The target was a ketosteroid isomerase-like protein from Mycobacterium.

Target sequence: MTDSAPNNADRIRTLLQAVDNADNDTIATCTAKDVHFRFGNAPPTKTRSELLAAAGSFRGAIAALRHTILNMWDVDGDTVIATMDVYYRRLDGRELNLPCCNIFRVDNGLVVDYLIYMDVNPVTAA

Starting nanobody, numbered sequentially along the chain: EVQLVESGGGLVQAGGSLRLSCVASGIIFSSSLIAWYRQPPGNERDWVATIVHGRSKYADSVKGRFTVSRDNAKNTLYLQMNSLEPEDTATYYCWDFLRMIWGQGTLVTVSS

In silico complex, binder last:
Amino acid sequence: MTDSAPNNADRIRTLLQAVDNADNDTIATCTAKDVHFRFGNAPPTKTRSELLAAAGSFRGAIAALRHTILNMWDVDGDTVIATMDVYYRRLDGRELNLPCCNIFRVDNGLVVDYLIYMDVNPVTAA
Amino acid sequence: EVQLVESGGGLVQAGGSLRLSCVASGIIFSSSLIAWYRQPPGNERDWVATIVHGRSKYADSVKGRFTVSRDNAKNTLYLQMNSLEPEDTATYYCWDFLRMIWGQGTLVTVSS
Repeated sequence: MTDSAPNNADRIRTLLQAVDNADNDTIATCTAKDVHFRFGNAPPTKTRSELLAAAGSFRGAIAALRHTILNMWDVDGDTVIATMDVYYRRLDGRELNLPCCNIFRVDNGLVVDYLIYMDVNPVTAA
Repeated sequence: EVQLVESGGGLVQAGGSLRLSCVASGIIFSSSLIAWYRQPPGNERDWVATIVHGRSKYADSVKGRFTVSRDNAKNTLYLQMNSLEPEDTATYYCWDFLRMIWGQGTLVTVSS
């Protein structure tokens, strides 16, 4: 028996795997054209093009990225909250595992809010 | 408040060289993640190069021909472009990841 309509948690797992793999086509398929995206303290963006630019530039600044989801809650039928450890390898070879929380809102099968709560400073700092 | 200004673009023959500059204001440049992008005519913006923690990373299409560098005292990111090809024709932009902003862009045209 197959699940022909993935639930919101499965949609988020697909999105985060695409982020890990720098799979921009899948990121675009998972997200609305006007997706609201916020990464830590950075100002939010309002378009999928901006999300893809942010993902691309961040990926260009590191050697490796891997999300390990610890918990996931699907609430109110449209909201997914995920806690995770995120593995990074910096271009200087330093490896980091950082705690992260994401909040997503899904509308008609597409992510319309993508909010990343973490301290990204250890990845970018000298 | 925060501004990125690219310069140094122009018309150059294939095989030639150009050096682009991106001057940042309103930020602590040494702690910023600023990358070079380019937008070929009629296409999406593509990542080109990043320098962070004293290390550089490049898109495969430019590796070995382009060199990114930074001067933190001048708040400036550079892109040295050698062995230019017509396929390098694009508007070149800086992108600041932490502030989610673009510069205005500088046009590079490589003629055959």

Every structure and every effect on binding described here was predicted by computer, and none was measured.

The first trial made the mutation F97V in the binder's CDR3, and in its presence predicted binding was diminished. F97 had rested against the target's F39, A54 and F58, whereas valine reached only S57 and F58. The binder's Y37 also lost a backbone hydrogen bond, although new contacts formed elsewhere. Valine was probably too short to fill this hydrophobic patch, and F97 stayed.

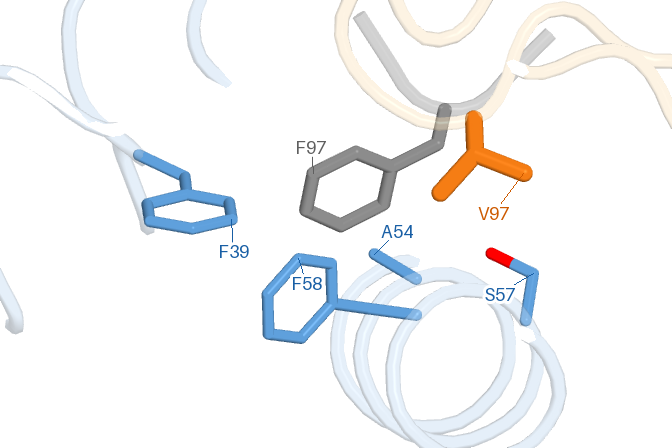
F97V near target F39, A54, S57 and F58, with the old side chain gray, the new one orange and the target's residues blue. These views use one predicted model apiece and draw its polar contacts as dashes; the description keeps to bonds found in a majority of the models.

Trial 2 paired K57Y in CDR2 with R99M in CDR3, and the computed verdict was much worse binding. The binder's K57 had hydrogen-bonded to the backbone of target R59 and I62 while lying against G60 and L91; R99 had only grazed target P43. The variant could not be placed reliably. Losing the lysine's bonds was a plausible cause, but the mutations were not separated, and both were dropped.

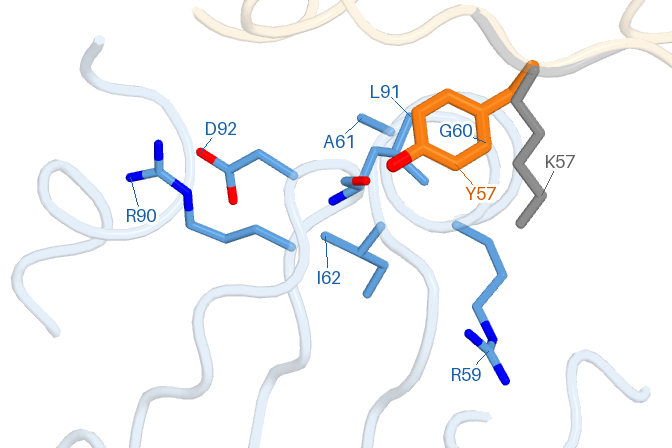
K57Y superimposed on the earlier pose, near target R59, G60, I62 and L91.

The predicted effect of L33F, in CDR1, was weaker binding. Leucine had touched target A61, and phenylalanine kept that contact while adding F58 and T124. The contacts did not explain the decline, and leucine was retained.

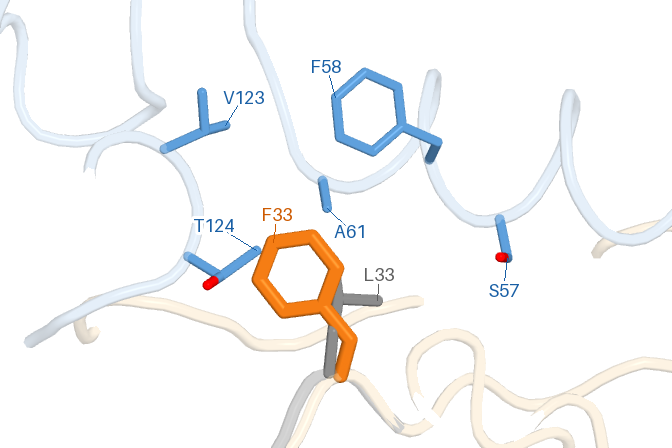
L33F beside target F58, A61 and T124.

The modeled complex suggested that T50V with R55E, both in CDR2, loosened binding greatly. Of the target's G60 and A61, which threonine had touched, valine kept only G60. Glutamate held on to target L91 but lost the arginine's contact with D92. Putting a negative charge near that aspartate may have hurt, as may removing the threonine's hydroxyl. Neither mutation was kept.

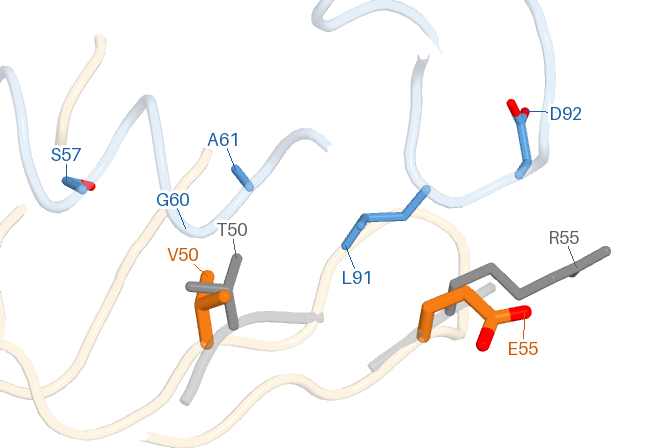
T50V and R55E with target G60, A61, L91 and D92.

Next came L98Q in CDR3, and predicted binding improved. Leucine had only skimmed the target's A42 and P43, and glutamine did the same while also brushing T124. Such faint contacts explained little, though a polar side chain may suit the rim of an interface. This design became the running best.

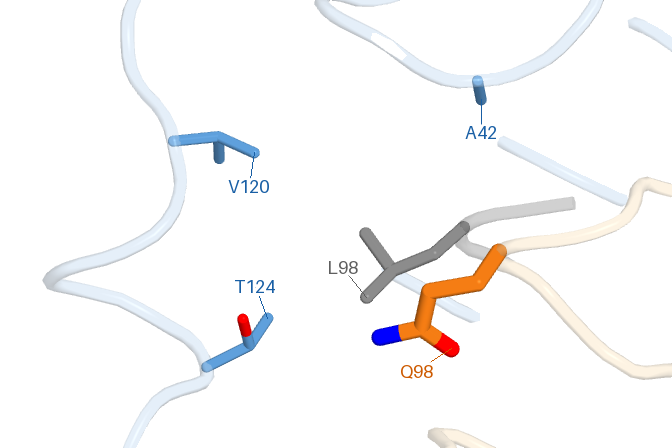
L98Q near target A42 and T124.

With K57Y and Q98F together, modeled binding appeared sharply diminished. Tyrosine removed the amino group that had bonded to the backbone of target R59 and I62, and phenylalanine replaced a glutamine that made only light contact. No dependable complex emerged, so the running best stood. K57Y had now fared badly with two different partners, which cast suspicion on it.

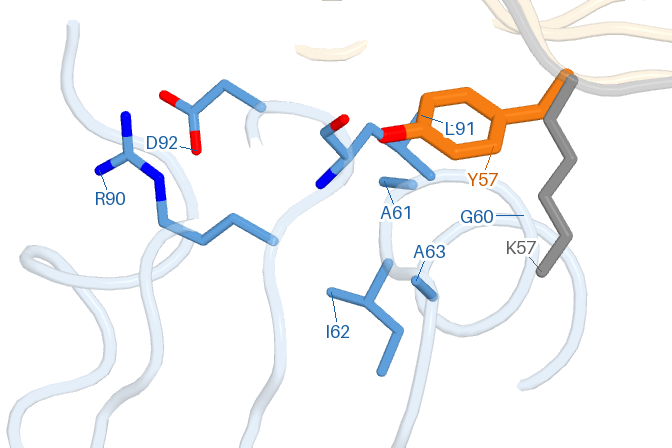
K57Y overlaid on the earlier pose, with target G60, I62 and L91.

For R55T with K57Y, the computed verdict was far worse binding. Both original side chains had lain against target L91, with R55 also reaching D92. The variant's position on the target was uncertain, and it was discarded. The long, flexible arginine and lysine may have been hard to replace with a short threonine and a rigid ring.

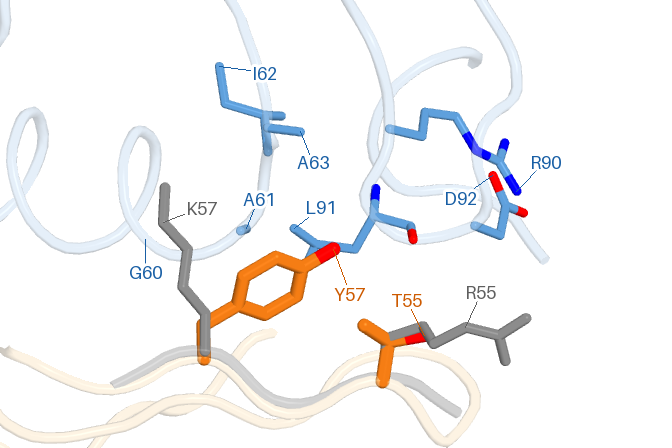
R55T and K57Y laid onto the earlier pose, near target G60, I62, L91 and D92.

Trial 8 combined H53L in CDR2 with W95Y in CDR3, and the predicted effect was much weaker binding. H53 had touched the target's R90, D92 and T124 and hydrogen-bonded to the backbone of T124 and A125. W95 had covered target A53 and A54 and bonded to S57. Leucine cannot make side-chain hydrogen bonds, and tyrosine offers a smaller ring than tryptophan, so either could have mattered. The variant had no trustworthy placement and was set aside.

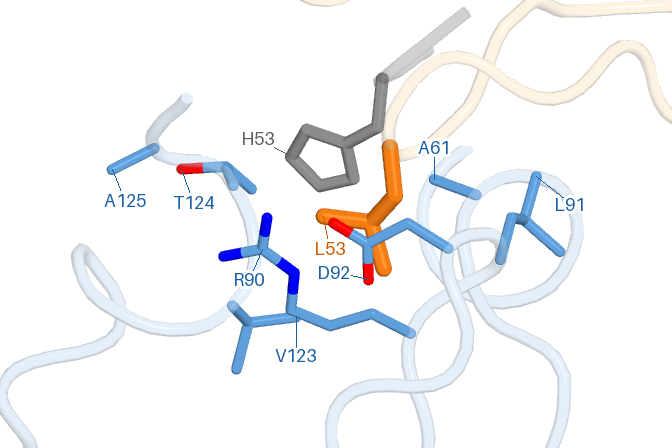
H53L superimposed on the earlier pose, among target R90, D92, T124 and A125.

The modeled complex suggested that T50M with R55G loosened binding severely, and the running best was unchanged. Threonine had sat close against target G60 and A61, where a longer methionine might not fit. Glycine removed the entire side chain that had met target L91 and D92. Without a credible pose, these remained guesses.

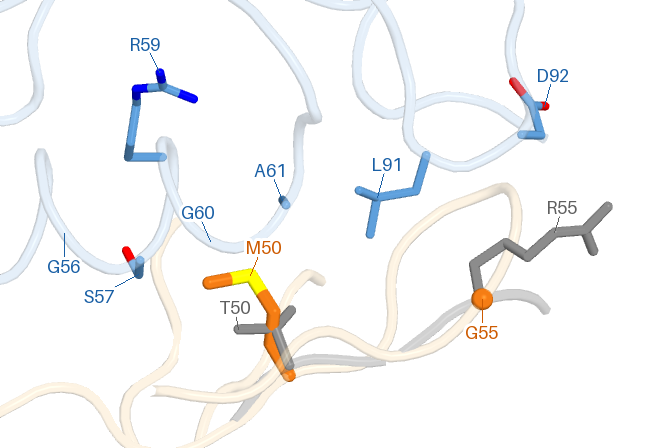
T50M and R55G overlaid on the earlier pose, with target G60, A61, L91 and D92.

On introducing R55A and K57M, predicted binding deteriorated steeply. Alanine was presumably too short to reach target D92. Methionine has roughly the shape of lysine but lacks the amino group that had bonded to the target's backbone. Again the binder could not be positioned with confidence, and both mutations were rejected.

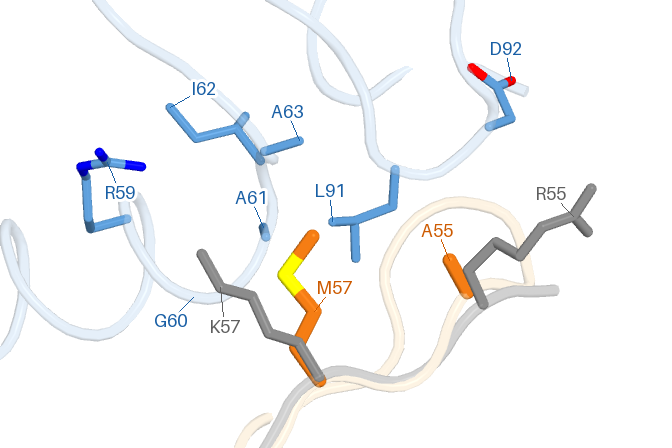
R55A and K57M laid onto the earlier pose, near target R59, I62, L91 and D92.

In the presence of H53Y and R99N, computed binding appeared enhanced. Tyrosine kept the histidine's contacts with target R90, D92 and T124, added L91 and A126, and exchanged hydrogen bonds to the backbone of T124 and A125 for one to the backbone of L91. Asparagine, like the arginine before it, just brushed target P43. The visible changes centered on the tyrosine, but neither mutation was tested alone. Both entered the running best.

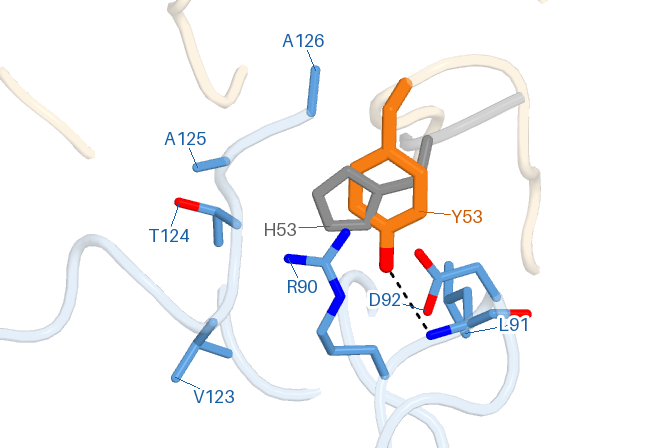
H53Y among target R90, L91, D92, T124 and A126.

The predicted verdict on R55Y with W95V was much worse binding. Tyrosine still touched target L91 and D92 but lacked the hydrogen bond that R55 now made to the L91 backbone. Valine gave up the tryptophan's contacts with target E50, A53 and A54 and its bond to S57, which it now scarcely reached. The binder's F97 and M100 also lost contacts. Removing the broad ring from the target's helix looked costly, though its share was not isolated, and the pair was dropped.

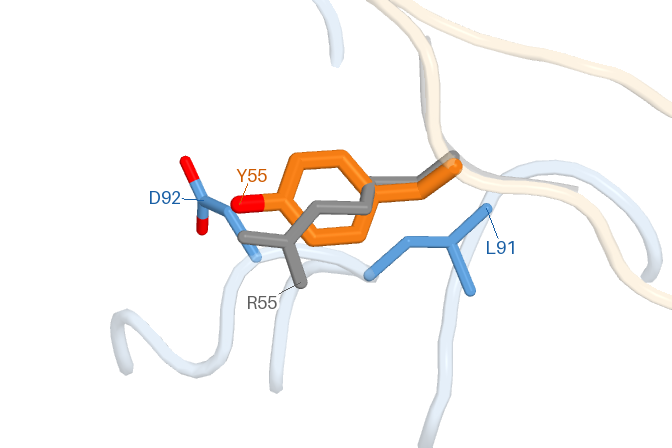
R55Y beside target L91 and D92.

The expected effect of V52L, in CDR2, was stronger binding. Valine had touched target A61, while leucine met T124 instead, and its neighbors shifted. The binder's L33 gained target S57 and F58, and T50 formed a hydrogen bond to the S57 backbone, although Y53 lost its hold on target R90 and L91. The longer side chain may have seated the binder better against the helix. It joined the running best.

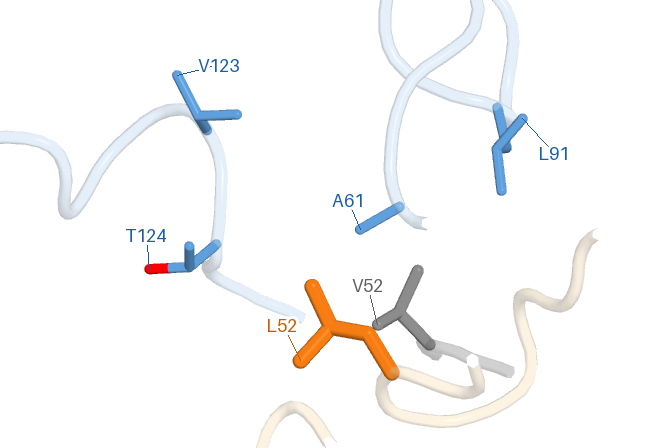
V52L with target A61, L91 and T124.

The modeled complex suggested that L52R loosened binding greatly. Arginine traded the leucine's packing against target T124 for a hydrogen bond to that residue's backbone. The binder's Y53 picked up target R90, L91 and D92, but T50 lost its bond to S57 and R55 lost D92. A long, charged side chain seemed to suit this spot less than either valine or leucine, and L52 stayed.

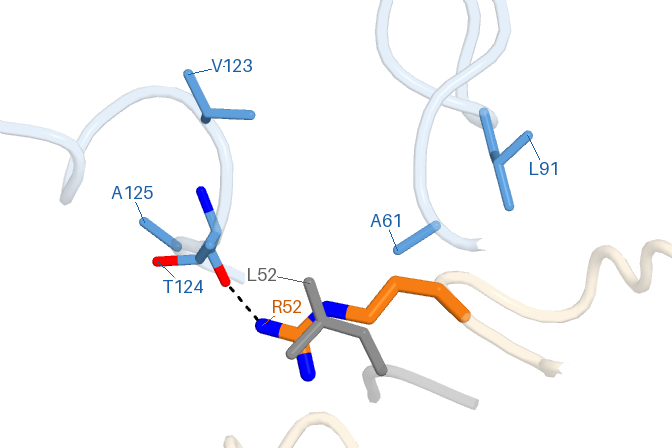
L52R near target A61, L91 and T124.

With T50L and Y53W, predicted binding deteriorated sharply. Leucine removed the hydroxyl available to bond with the backbone of target S57, and tryptophan added bulk where tyrosine had lain against target A125 and A126. No reliable complex was obtained to show which mattered, and neither was carried forward.

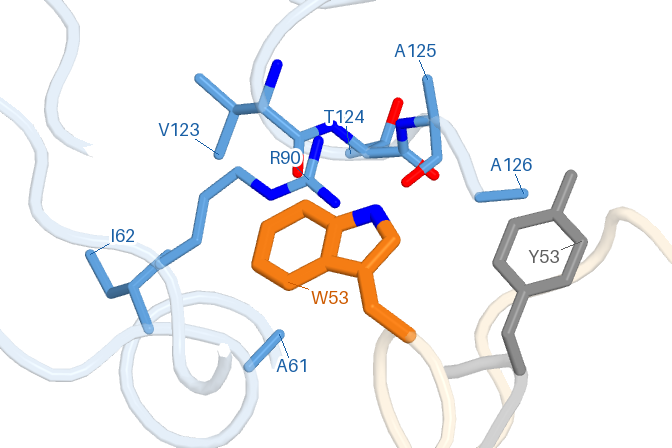
Y53W superimposed on the earlier pose, near target T124, A125 and A126.

In the presence of S56E, in CDR2, computed binding appeared greatly diminished. Serine had only skimmed target L91, and glutamate made no consistent contact. Elsewhere Y53 gained target R90 and T124, while the binder's L33 and T50 lost their links to target S57. The mutation may have disturbed the loop indirectly, and serine was kept.

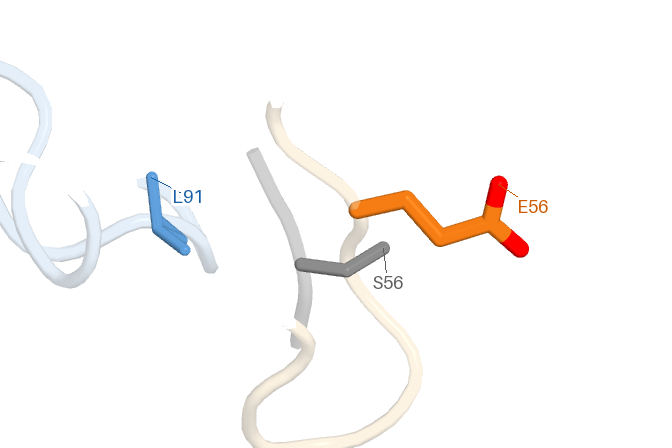
S56E beside target L91.

The best design overall came from trial 13. It carried V52L, H53Y, L98Q and R99N, had a confidently modeled interface, and was predicted to bind far better than the starting nanobody.

Final sequence: EVQLVESGGGLVQAGGSLRLSCVASGIIFSSSLIAWYRQPPGNERDWVATILYGRSKYADSVKGRFTVSRDNAKNTLYLQMNSLEPEDTATYYCWDFQNMIWGQGTLVTVSS

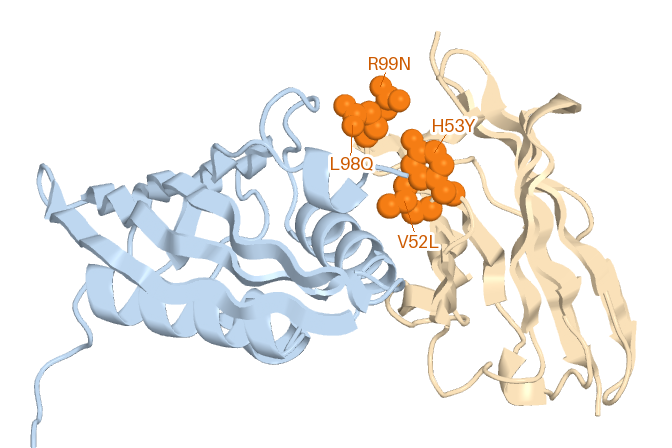
The whole final complex, with the target pale blue, the binder pale orange and the side chains that differ from the start as orange spheres.

The predictions favored large aromatic side chains against the target's helix: the binder's W95 over E50, A53 and A54, and F97 against F39, A54 and F58. The unmutated Y37, W47, M100 and W102 flanked them. Leucine was preferred to phenylalanine at binder position 33, and to valine or arginine at 52. Tyrosine at 53, beside the target's C-terminal end, and asparagine at 99 were favored as a pair, and glutamine did well at 98 on the rim.

The predictions also favored keeping the binder's T50, R55 and K57, which in the final model hydrogen-bonded to the target's backbone at S57, A125, and R59 and I62, respectively. Every variant replacing one of them fared far worse, though always with a second mutation present. The changes to avoid, on this computed evidence, were shrinking the CDR3 aromatics, stripping out those backbone bonds, and adding arginine at 52 or glutamate at 56.